Q: The target is translation initiation factor IF-3 from Clostridia, with this sequence: MKDYQINEQIRDRQVTLIDFEGKNLGVMSAYDAQRIADEQGLDLVKIAPQSVPPICKLMDYDKFRFDSIKKEKEAKKNQKIVKIKEVQLSIVIDVGDINVKAKKANGFIADGDKVRVVIRMRGRQNKRPELGMKVMEQFFQKIEGAVMEQAPAIEGNTIKMQLAPAKK

The starting design is a 75-residue helical minibinder: SSEIEELIAQMEALMIELEQNPGLEELMRINKEYKEAFQKLYRILIEKGLEKMRKIVISNYFTFIIVFLMRLEAQ

Co-folded model of the target and the binder:
């Protein structure tokens, strides 16, 4: 929630005043702008401090704050977060362990998450990347409900692939 | 199904080109085109529920990747 300078906090000599209904009342002293706010039972709120002179608006600041907080909470509540879960495979993984890892990945995909599949190659394994590709193939063959968002690629000593849930 | 057959034929032709030991520029083109064709075909096979063909196409794609990496290393 953004905090605005209001009323006596506004120390500028001149401001551009916008009334409650949005009409530009022109440039005037901050004193005169505050008097207009007081006469209408409203607050003087500096909405554009970067302007020269700064732009102030007449409003009910308490209501504005409550409405802004409420809108922010609703936006947070409605925000959809797509998570990327990582699944690591050993280059020497056996079929039973591939099945376990694939089941875990399928669970993430069913939940609507993306899956990053990673094989780290160590030492002499870097000379045999085809072995890692075979593991990736065996793994991907057991995946359901996903598309290959990023194809398998070798980056340094790792093989990476990214999966996303199919449609929806 | 005509689209499936066209994509399979395209991927087979690209594999033949790859096996003819192309230069670096052609190698990158072949990889890009094969990847694009695979992604289109894979989506169609999922949508149509063609499970046996999907498995074959996946295996062919990973074979392509291995051969591509071998050719790239030889550059």
């Amino acid at each position: 929630m953004k905090d605005y300078q209001i009323n006596e906090q506004i120390r500028d000599r001149q401001v551009t005043l916008i009334d409650f209904e949005g009409k530009n009342l022109g440039v005037m002293s901050a004193y005169d702008a505050q008097r207009i706010a007081d006469e209408q039972g409203l607050d003087l709120v500096k909405i554009a401090p970067q302007s020269v002179p700064p732009i102030c608006k007449l409003m009910d600041y308490d209501k504005f704050r409550f409405d802004s907080i409420k809108k922010e909470k609703e936006a947070k509540k409605n925000q959809k977060i797509v998570k990327i879960k990582e699944v690591q495979l050993s280059i020497v993984i056996d079929v039973g362990d591939i099945n376990v890892k694939a089941k875990k990945a399928n669970g993430f995909i069913a939940d609507g998450d993306k899956v990053r599949v990673v094989i780290r190659m160590r030492g002499r394994q870097n000379k045999r990347p085809e072995l890692g590709m075979k593991v990736m193939e065996q793994f991907f063959q057991k995946i359901e409900g996903a598309v290959m968002e990023q194809a398998p690629a070798i980056e340094g000593n790792t093989i990476k692939m990214q999966l996303a849930p199919a449609k929806k | 199904s005509s689209e499936i057959e066209e994509l399979i034929a395209q991927m087979e032709a690209l594999m033949i080109e790859l096996e003819q030991n192309p230069g670096l520029e052609e190698l990158m083109r072949i990889n890009k085109e094969y990847k694009e064709a695979f992604q289109k075909l894979y989506r169609i096979l999922i949508e149509k529920g063609l499970e046996k063909m999907r498995k074959i196409v996946i295996s062919n794609y990973f074979t392509f990747i291995i051969v591509f990496l071998m050719r790239l290393e030889a550059q």

Where do they meet?

A: The target site combines a helix, carrying Met133, Met136, Glu137, Phe140 and Gln141, with a strand and loop stretch that includes Met148, Ala151, Pro152 and Ile154. The binder lays helix 3 across it, with Phe62 in the middle, and adds Tyr42 from helix 2. Residues numbered above 75 always belong to the target, and the others named here to the binder. All structures and binding effects are computed rather than measured, so they may be mistaken.

Q: Call the best design so far the parent, and compare each mutant with it. What does L69N do in helix 3?

A: The modelled interface improves, and this mutant becomes the parent. Asn69 rests against target Ile154 just as leucine does, so the contacts don't explain the gain.

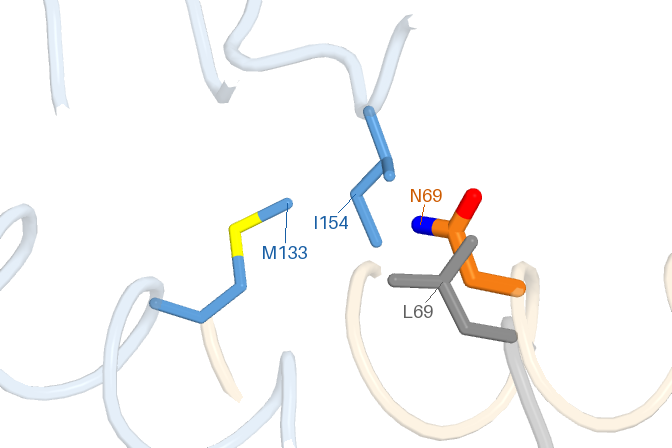
L69N beside target Met133 and Ile154, with the old side chain gray, the new one orange and target residues blue. These views use one predicted model apiece and draw its polar contacts as dashes; a bond that most other predictions lack is treated as absent in the text.

Q: What about I46V, in helix 2?

A: It is predicted to be tolerated, with no real gain, so the parent stays. Ile46 only grazes target Ala146, and the shorter valine gives up that touch at no apparent cost.

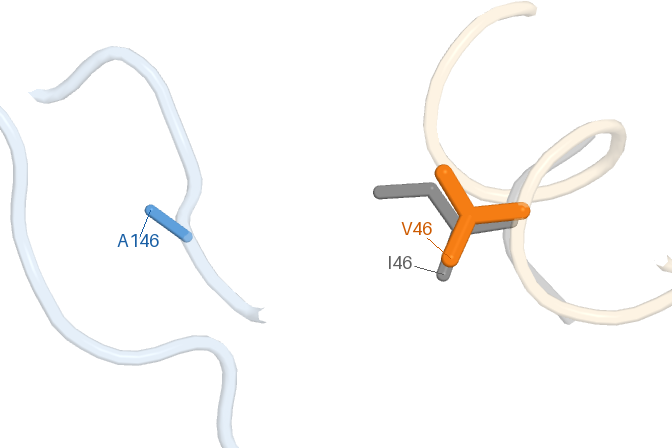
I46V near target Ala146.

Q: And K55R, I65L and E73R together, in helix 3?

A: The modelled interaction gets stronger, and all three carry forward. Arg55 keeps the packing and backbone hydrogen bond with target Gln141, Leu65 still lies on Met133 and Pro152, and Arg73 reaches Pro129, whereas glutamate has no lasting partner. That added contact may help, but no single change can be credited.

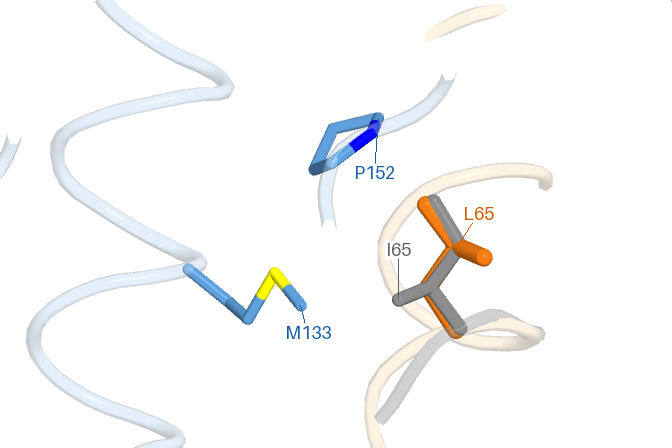
I65L with target Met133 and Pro152.

Q: How does I66H fare, on the same helix?

A: It scores below the parent and is dropped. Ile66 sits against Glu130, Met133 and Lys134 on the target helix, while histidine keeps only Glu130. A branched hydrocarbon probably fits the methionine and the nonpolar stems of its charged neighbours better than a polar ring does. Elsewhere, Leu65 picks up Ala151, but binder Gln39 loses a hydrogen bond to the Met148 backbone.

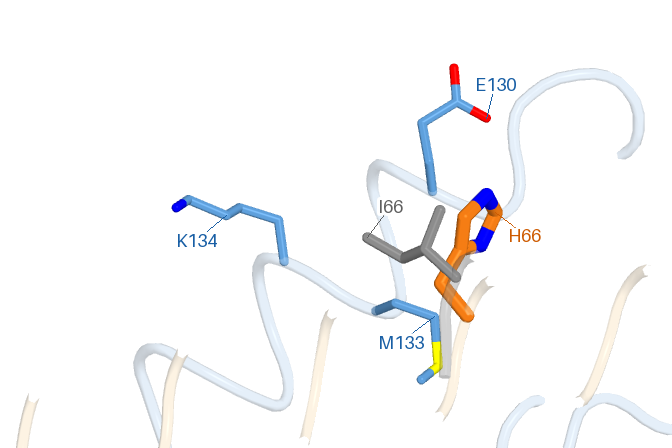
I66H with target Glu130, Met133 and Lys134.

Q: What happens with Y61F in helix 3?

A: This change is predicted to be advantageous and joins the parent. The ring stays on target Met148 and now also meets Ala151. Removing the hydroxyl plausibly suits these nonpolar neighbours.

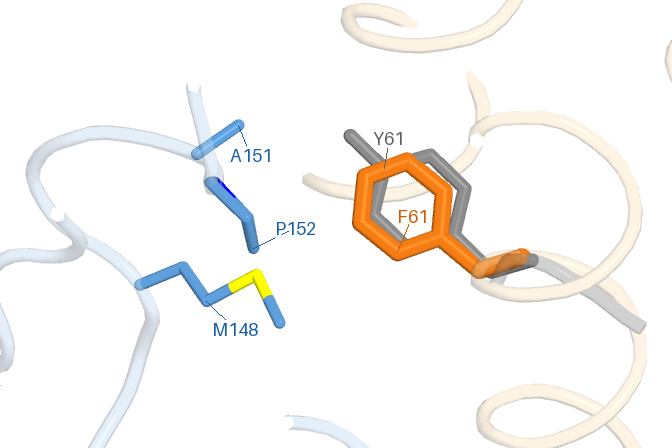
Y61F with target Met148, Ala151 and Pro152.

Q: Suppose Q39F and I46V in helix 2 come with N60K in helix 3?

A: The modelled interface deteriorates sharply, and none is kept. Phe39 still touches target Met148, but its side chain cannot make glutamine's hydrogen bond to that residue's backbone. Val46 loses light contact with Ala146 and Val147, and binder Lys35 comes off Ala151. Position 60 has no stable partner either way.

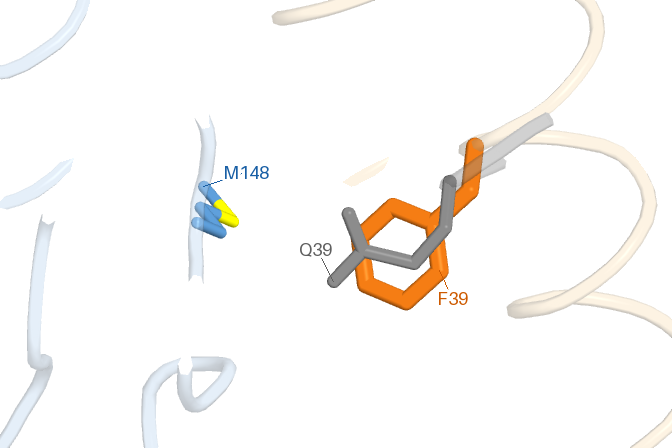
Q39F beside target Met148.

Q: And just Q39F and I46V?

A: This mutant also scores far below the parent and is discarded, so the damage doesn't require N60K. The same hydrogen bond and light contacts disappear. Since I46V alone is tolerated in an earlier parent, Q39F is the likely cause, suggesting that the target strand's backbone needs a polar partner here.

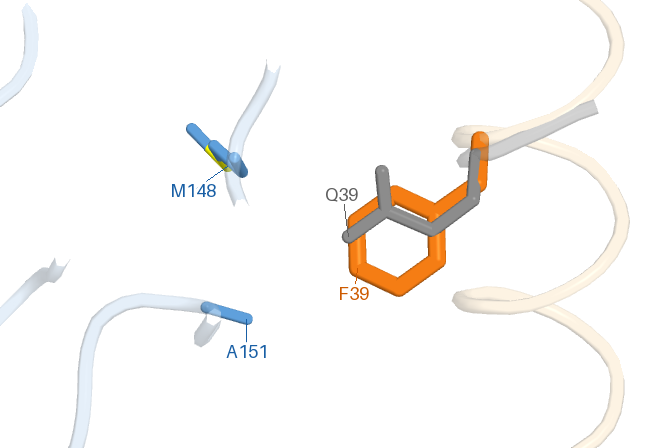
Q39F with target Met148 and Ala151.

Q: What does M53L do in helix 3?

A: The modelled interaction is essentially unchanged, and Met53 stays. Neither side chain holds a contact with the target, which fits the lack of effect.

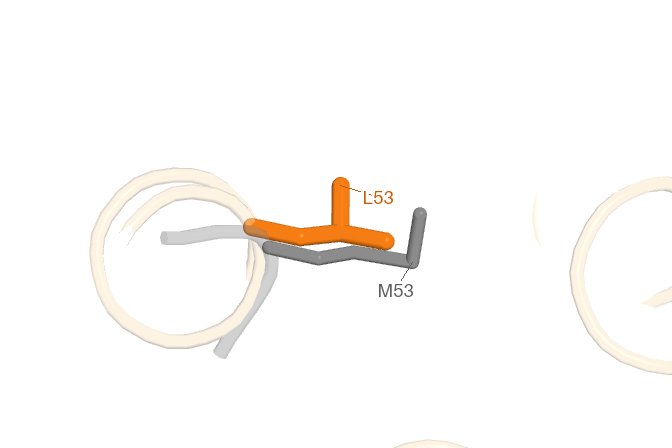
M53L, with no target residue near enough to draw.

Q: How about K35F with R43Y, in helix 2?

A: The modelled interface improves, and both enter the parent. Lys35 meets only target Ala151, whereas Phe35 spreads over Met148, Gln150 and Ala151, and binder Phe61 gains Pro152. Tyr43 merely brushes Val147 and Lys167, where arginine leans more fully on Val147. The contacts point to the broad ring at 35, though this pair doesn't isolate it.

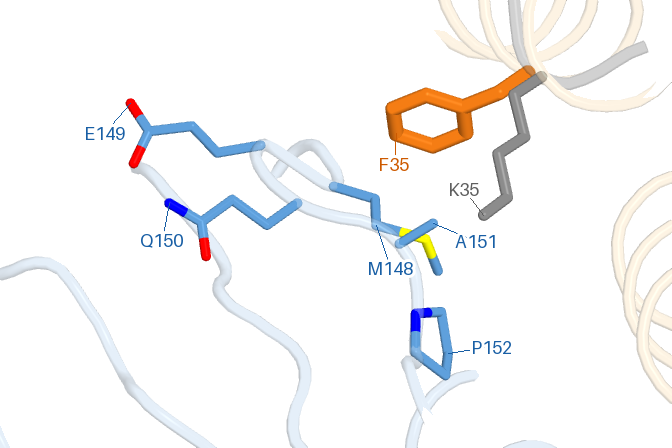
K35F with the target stretch from Met148 to Pro152.

Q: What comes of F35R, S59N and N69V?

A: The modelled interaction gets much weaker, so the parent stands. Arg35 trades the ring's packing for hydrogen bonds to the backbone of target Ala151 and Pro152. Asn59 hardly reaches Glu137, to which serine hydrogen-bonds, while Val69 adds Pro129, Glu130 and Met133 to the Ile154 contact. Binder Tyr42 shifts from Phe140 to Val147 and Met148, and Gln39 and Arg55 lose their hydrogen bonds. The new contacts apparently cannot repay this wider rearrangement.

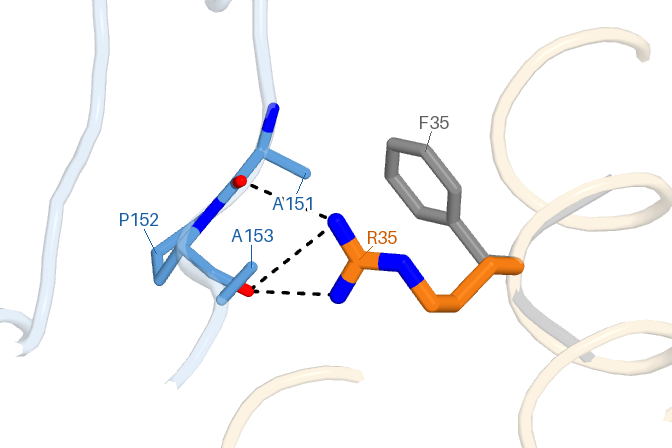
F35R near target Ala151, Pro152 and Ala153, with the old binder laid onto the new pose.

Q: And F35Y with F61I?

A: The pair is predicted to be damaging and is left behind. Tyr35 stays on target Met148 and Ala151 and adds hydrogen bonds to the backbone of Met148 and Glu149, but loses Gln150. Ile61 only skims Met148 and misses Pro152. Losing the ring at 61 may outweigh the gains, which also include Tyr42 on Val147 and Phe62 on Met133, but either change could be responsible.

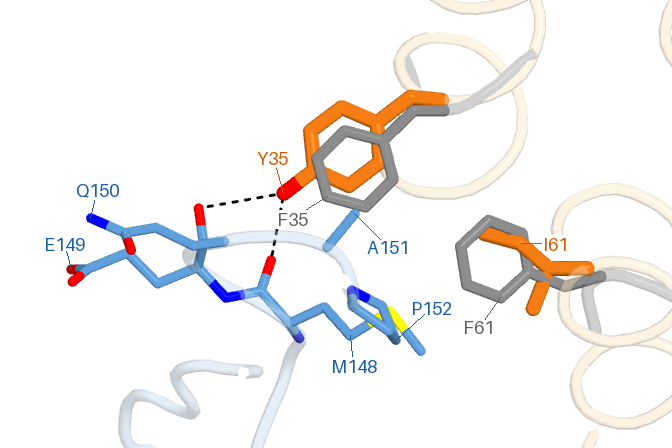
F35Y and F61I with target Met148 through Pro152.

Q: What about Y42F, F62Y and R73T?

A: They score far below the parent and are rejected. In the parent, Tyr42 lies on target Phe140, Arg73 on Pro129, and Phe62 among Met136, Glu137, Phe140, Met148 and Pro152. The mutant cannot be placed reliably on the target, so its contacts are unknown. An extra hydroxyl might fit poorly in the largely nonpolar surroundings of position 62, but that is conjecture.

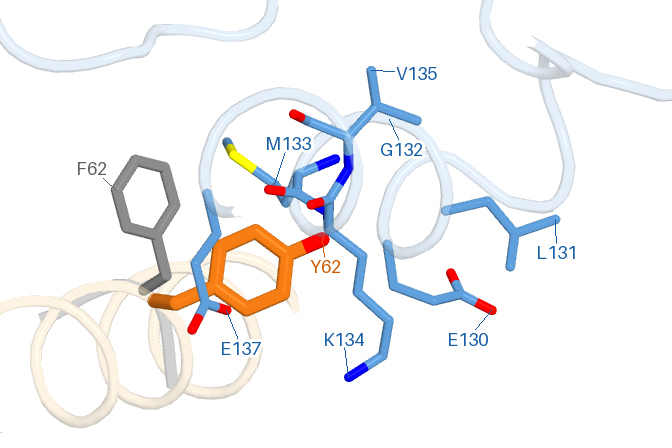
F62Y near target Met133, Lys134 and Glu137, with the mutant laid onto the parent's pose.

Q: What does F35S do alone?

A: The modelled interface deteriorates badly, and Phe35 stays. Serine holds none of the ring's contacts with target Met148, Gln150 and Ala151, and binder Phe61 loses Pro152. A new hydrogen bond from Tyr42 to the Ala146 backbone doesn't compensate. As a single change, this is good evidence that packing at 35 matters in the model.

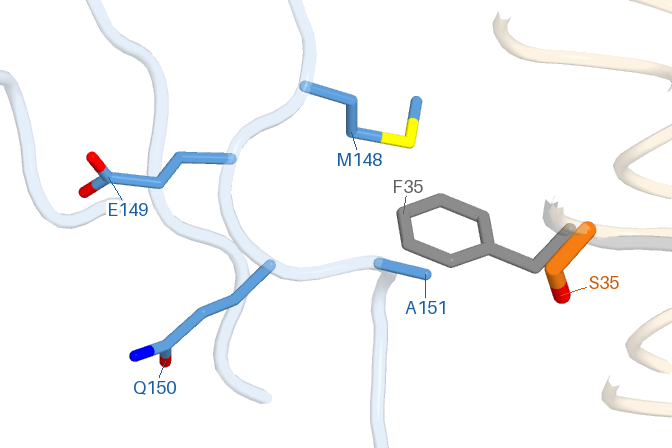
F35S with target Met148 through Ala151.

Q: How do Y43E, I66H and N69M fare?

A: Together they are predicted to be tolerated, without displacing the parent. Glu43 retains only a faint touch on target Lys167. His66 loses Met133 and Lys134 and scarcely meets Glu130, and Ser59 loses its bond to Glu137. However, Met69 covers Met133 as well as Ile154, and Tyr42 gains Val147. Because I66H alone is unfavourable in an earlier parent, Met69 may be making up for it.

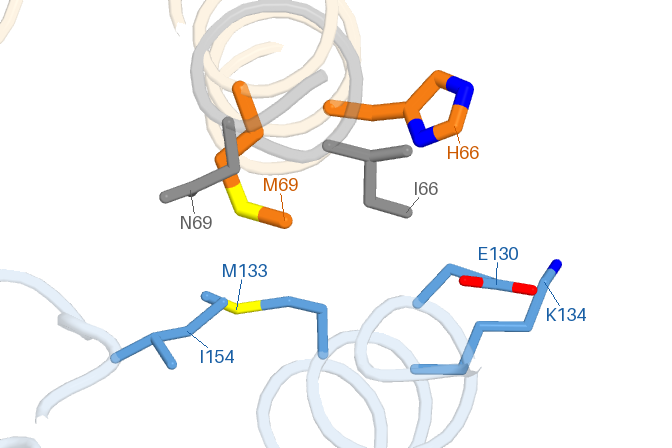
N69M and I66H with target Glu130, Met133, Lys134 and Ile154.

Q: And I46L, R54H and F61A?

A: The modelled interaction gets far weaker, and none carries forward. Leu46 loses marginal contacts with target Ala146 and Val147, as His54 in helix 3 does with Gln141 and Ile143. Ala61 abandons the ring's fuller packing on Met148 and Pro152, which is probably the larger loss. Binder Tyr42 gains contacts with Ala146 and Val147 without rescuing the mutant.

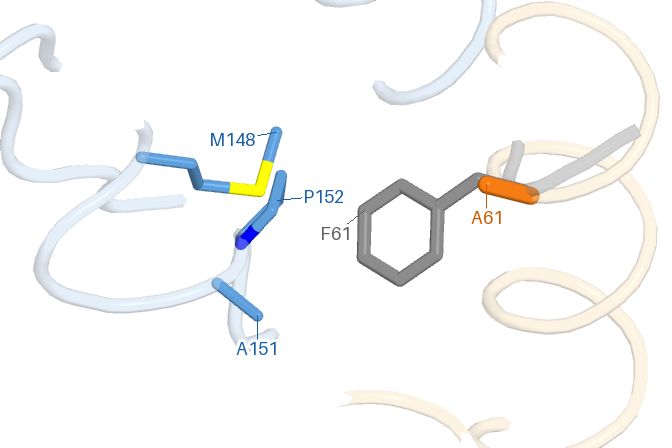
F61A with target Met148, Ala151 and Pro152.

Q: What happens with R55M, F62V and R73Q?

A: This set is predicted to be severely damaging, so the parent remains. Met55 preserves the contacts with target Gln141, as a backbone hydrogen bond needn't depend on the side chain. Val62 reaches only Met133 and Glu137, giving up Met136, Phe140, Met148 and Pro152, and Gln73 leaves Pro129. Nearby, Phe61 swaps Pro152 for Ala151 and Tyr42 gains Val147. Valine likely underfills the centre of the site, though the other changes may contribute.

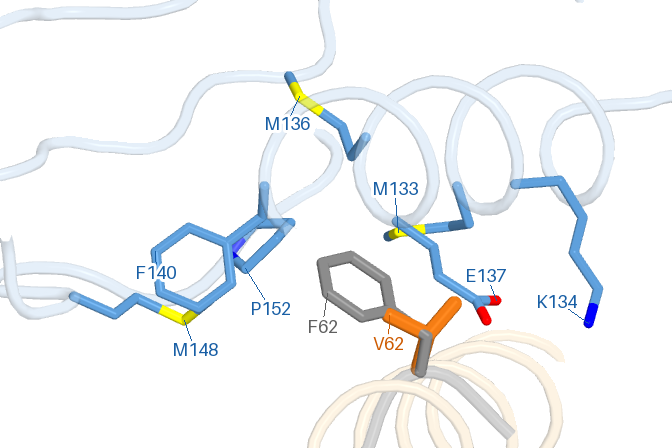
F62V amid target residues including Met136, Glu137, Phe140, Met148 and Pro152.

Q: How about I46Y?

A: It scores about level with the parent, which keeps Ile46. Tyrosine replaces glancing contacts on target Ala146 and Val147 with packing on Gly145 and Ala166, while Tyr42 gains Val147 and a hydrogen bond to the Ala146 backbone. More contact at this edge brings no predicted benefit.

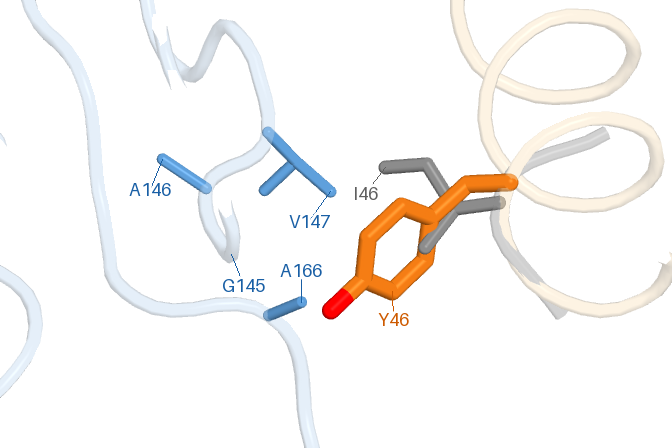
I46Y with target Gly145, Ala146, Val147 and Ala166.

Q: And Y42F alone?

A: The modelled interface holds steady, and Tyr42 stays. Phenylalanine keeps target Phe140 and adds Val147, so the hydroxyl seems dispensable. This also points to F62Y, R73T or both as the trouble in the earlier mutant containing Y42F.

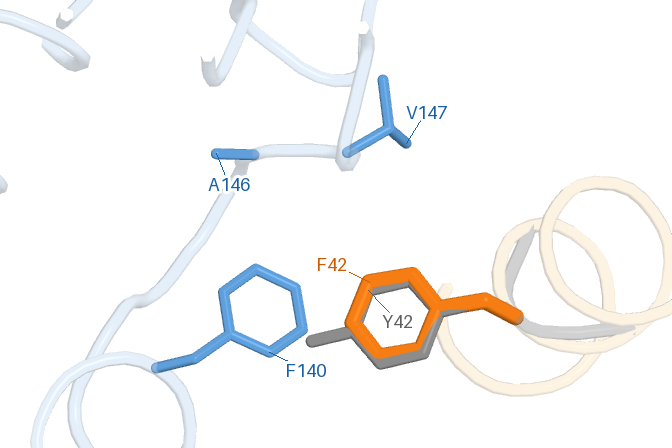
Y42F with target Phe140, Ala146 and Val147.

Q: Which design comes out best overall?

A: The one carrying K35F, R43Y, K55R, Y61F, I65L, L69N and E73R. It scores far above the start, and its interface is predicted with confidence. Its sequence is: SSEIEELIAQMEALMIELEQNPGLEELMRINKEYFEAFQKLYYILIEKGLEKMRRIVISNFFTFLIVFNMRLRAQ

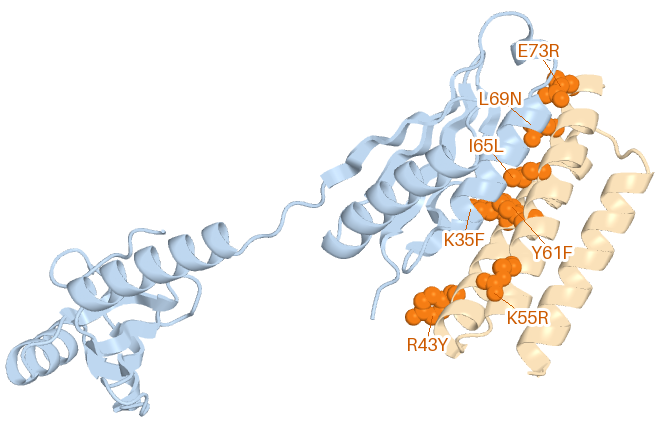
The final complex, with the target pale blue, the binder pale orange and side chains that differ from the start as orange spheres.

Q: So what does this target want from a binder?

A: The predictions favor aromatic rings around target Met148 and the Ala151 and Pro152 loop, supplied by binder Phe35, Phe61 and Phe62. The evidence is most direct at 35 and 61, since 62 changes only alongside other positions. They also favor Gln39 as a hydrogen-bond partner for the Met148 backbone.

Along the target helix, the preferred design puts a ring at 42 and Ile58 against Phe140, and the aliphatic Leu65 and Ile66 against Met133. Ser59 bonds to Glu137, while Arg55 meets Gln141 and Arg73 meets Pro129. Asparagine is favored over leucine at 69, for unclear reasons, and positions 46 and 53 accept the single changes tried.

The predictions argue against shrinking the three central rings, replacing Gln39 with a nonpolar ring, or introducing histidine at 66 by itself. Mutants with a polar group added at 35 or 62 also fare worse, though always with other changes present. Extra contacts or hydrogen bonds elsewhere are no dependable substitute for that central packing.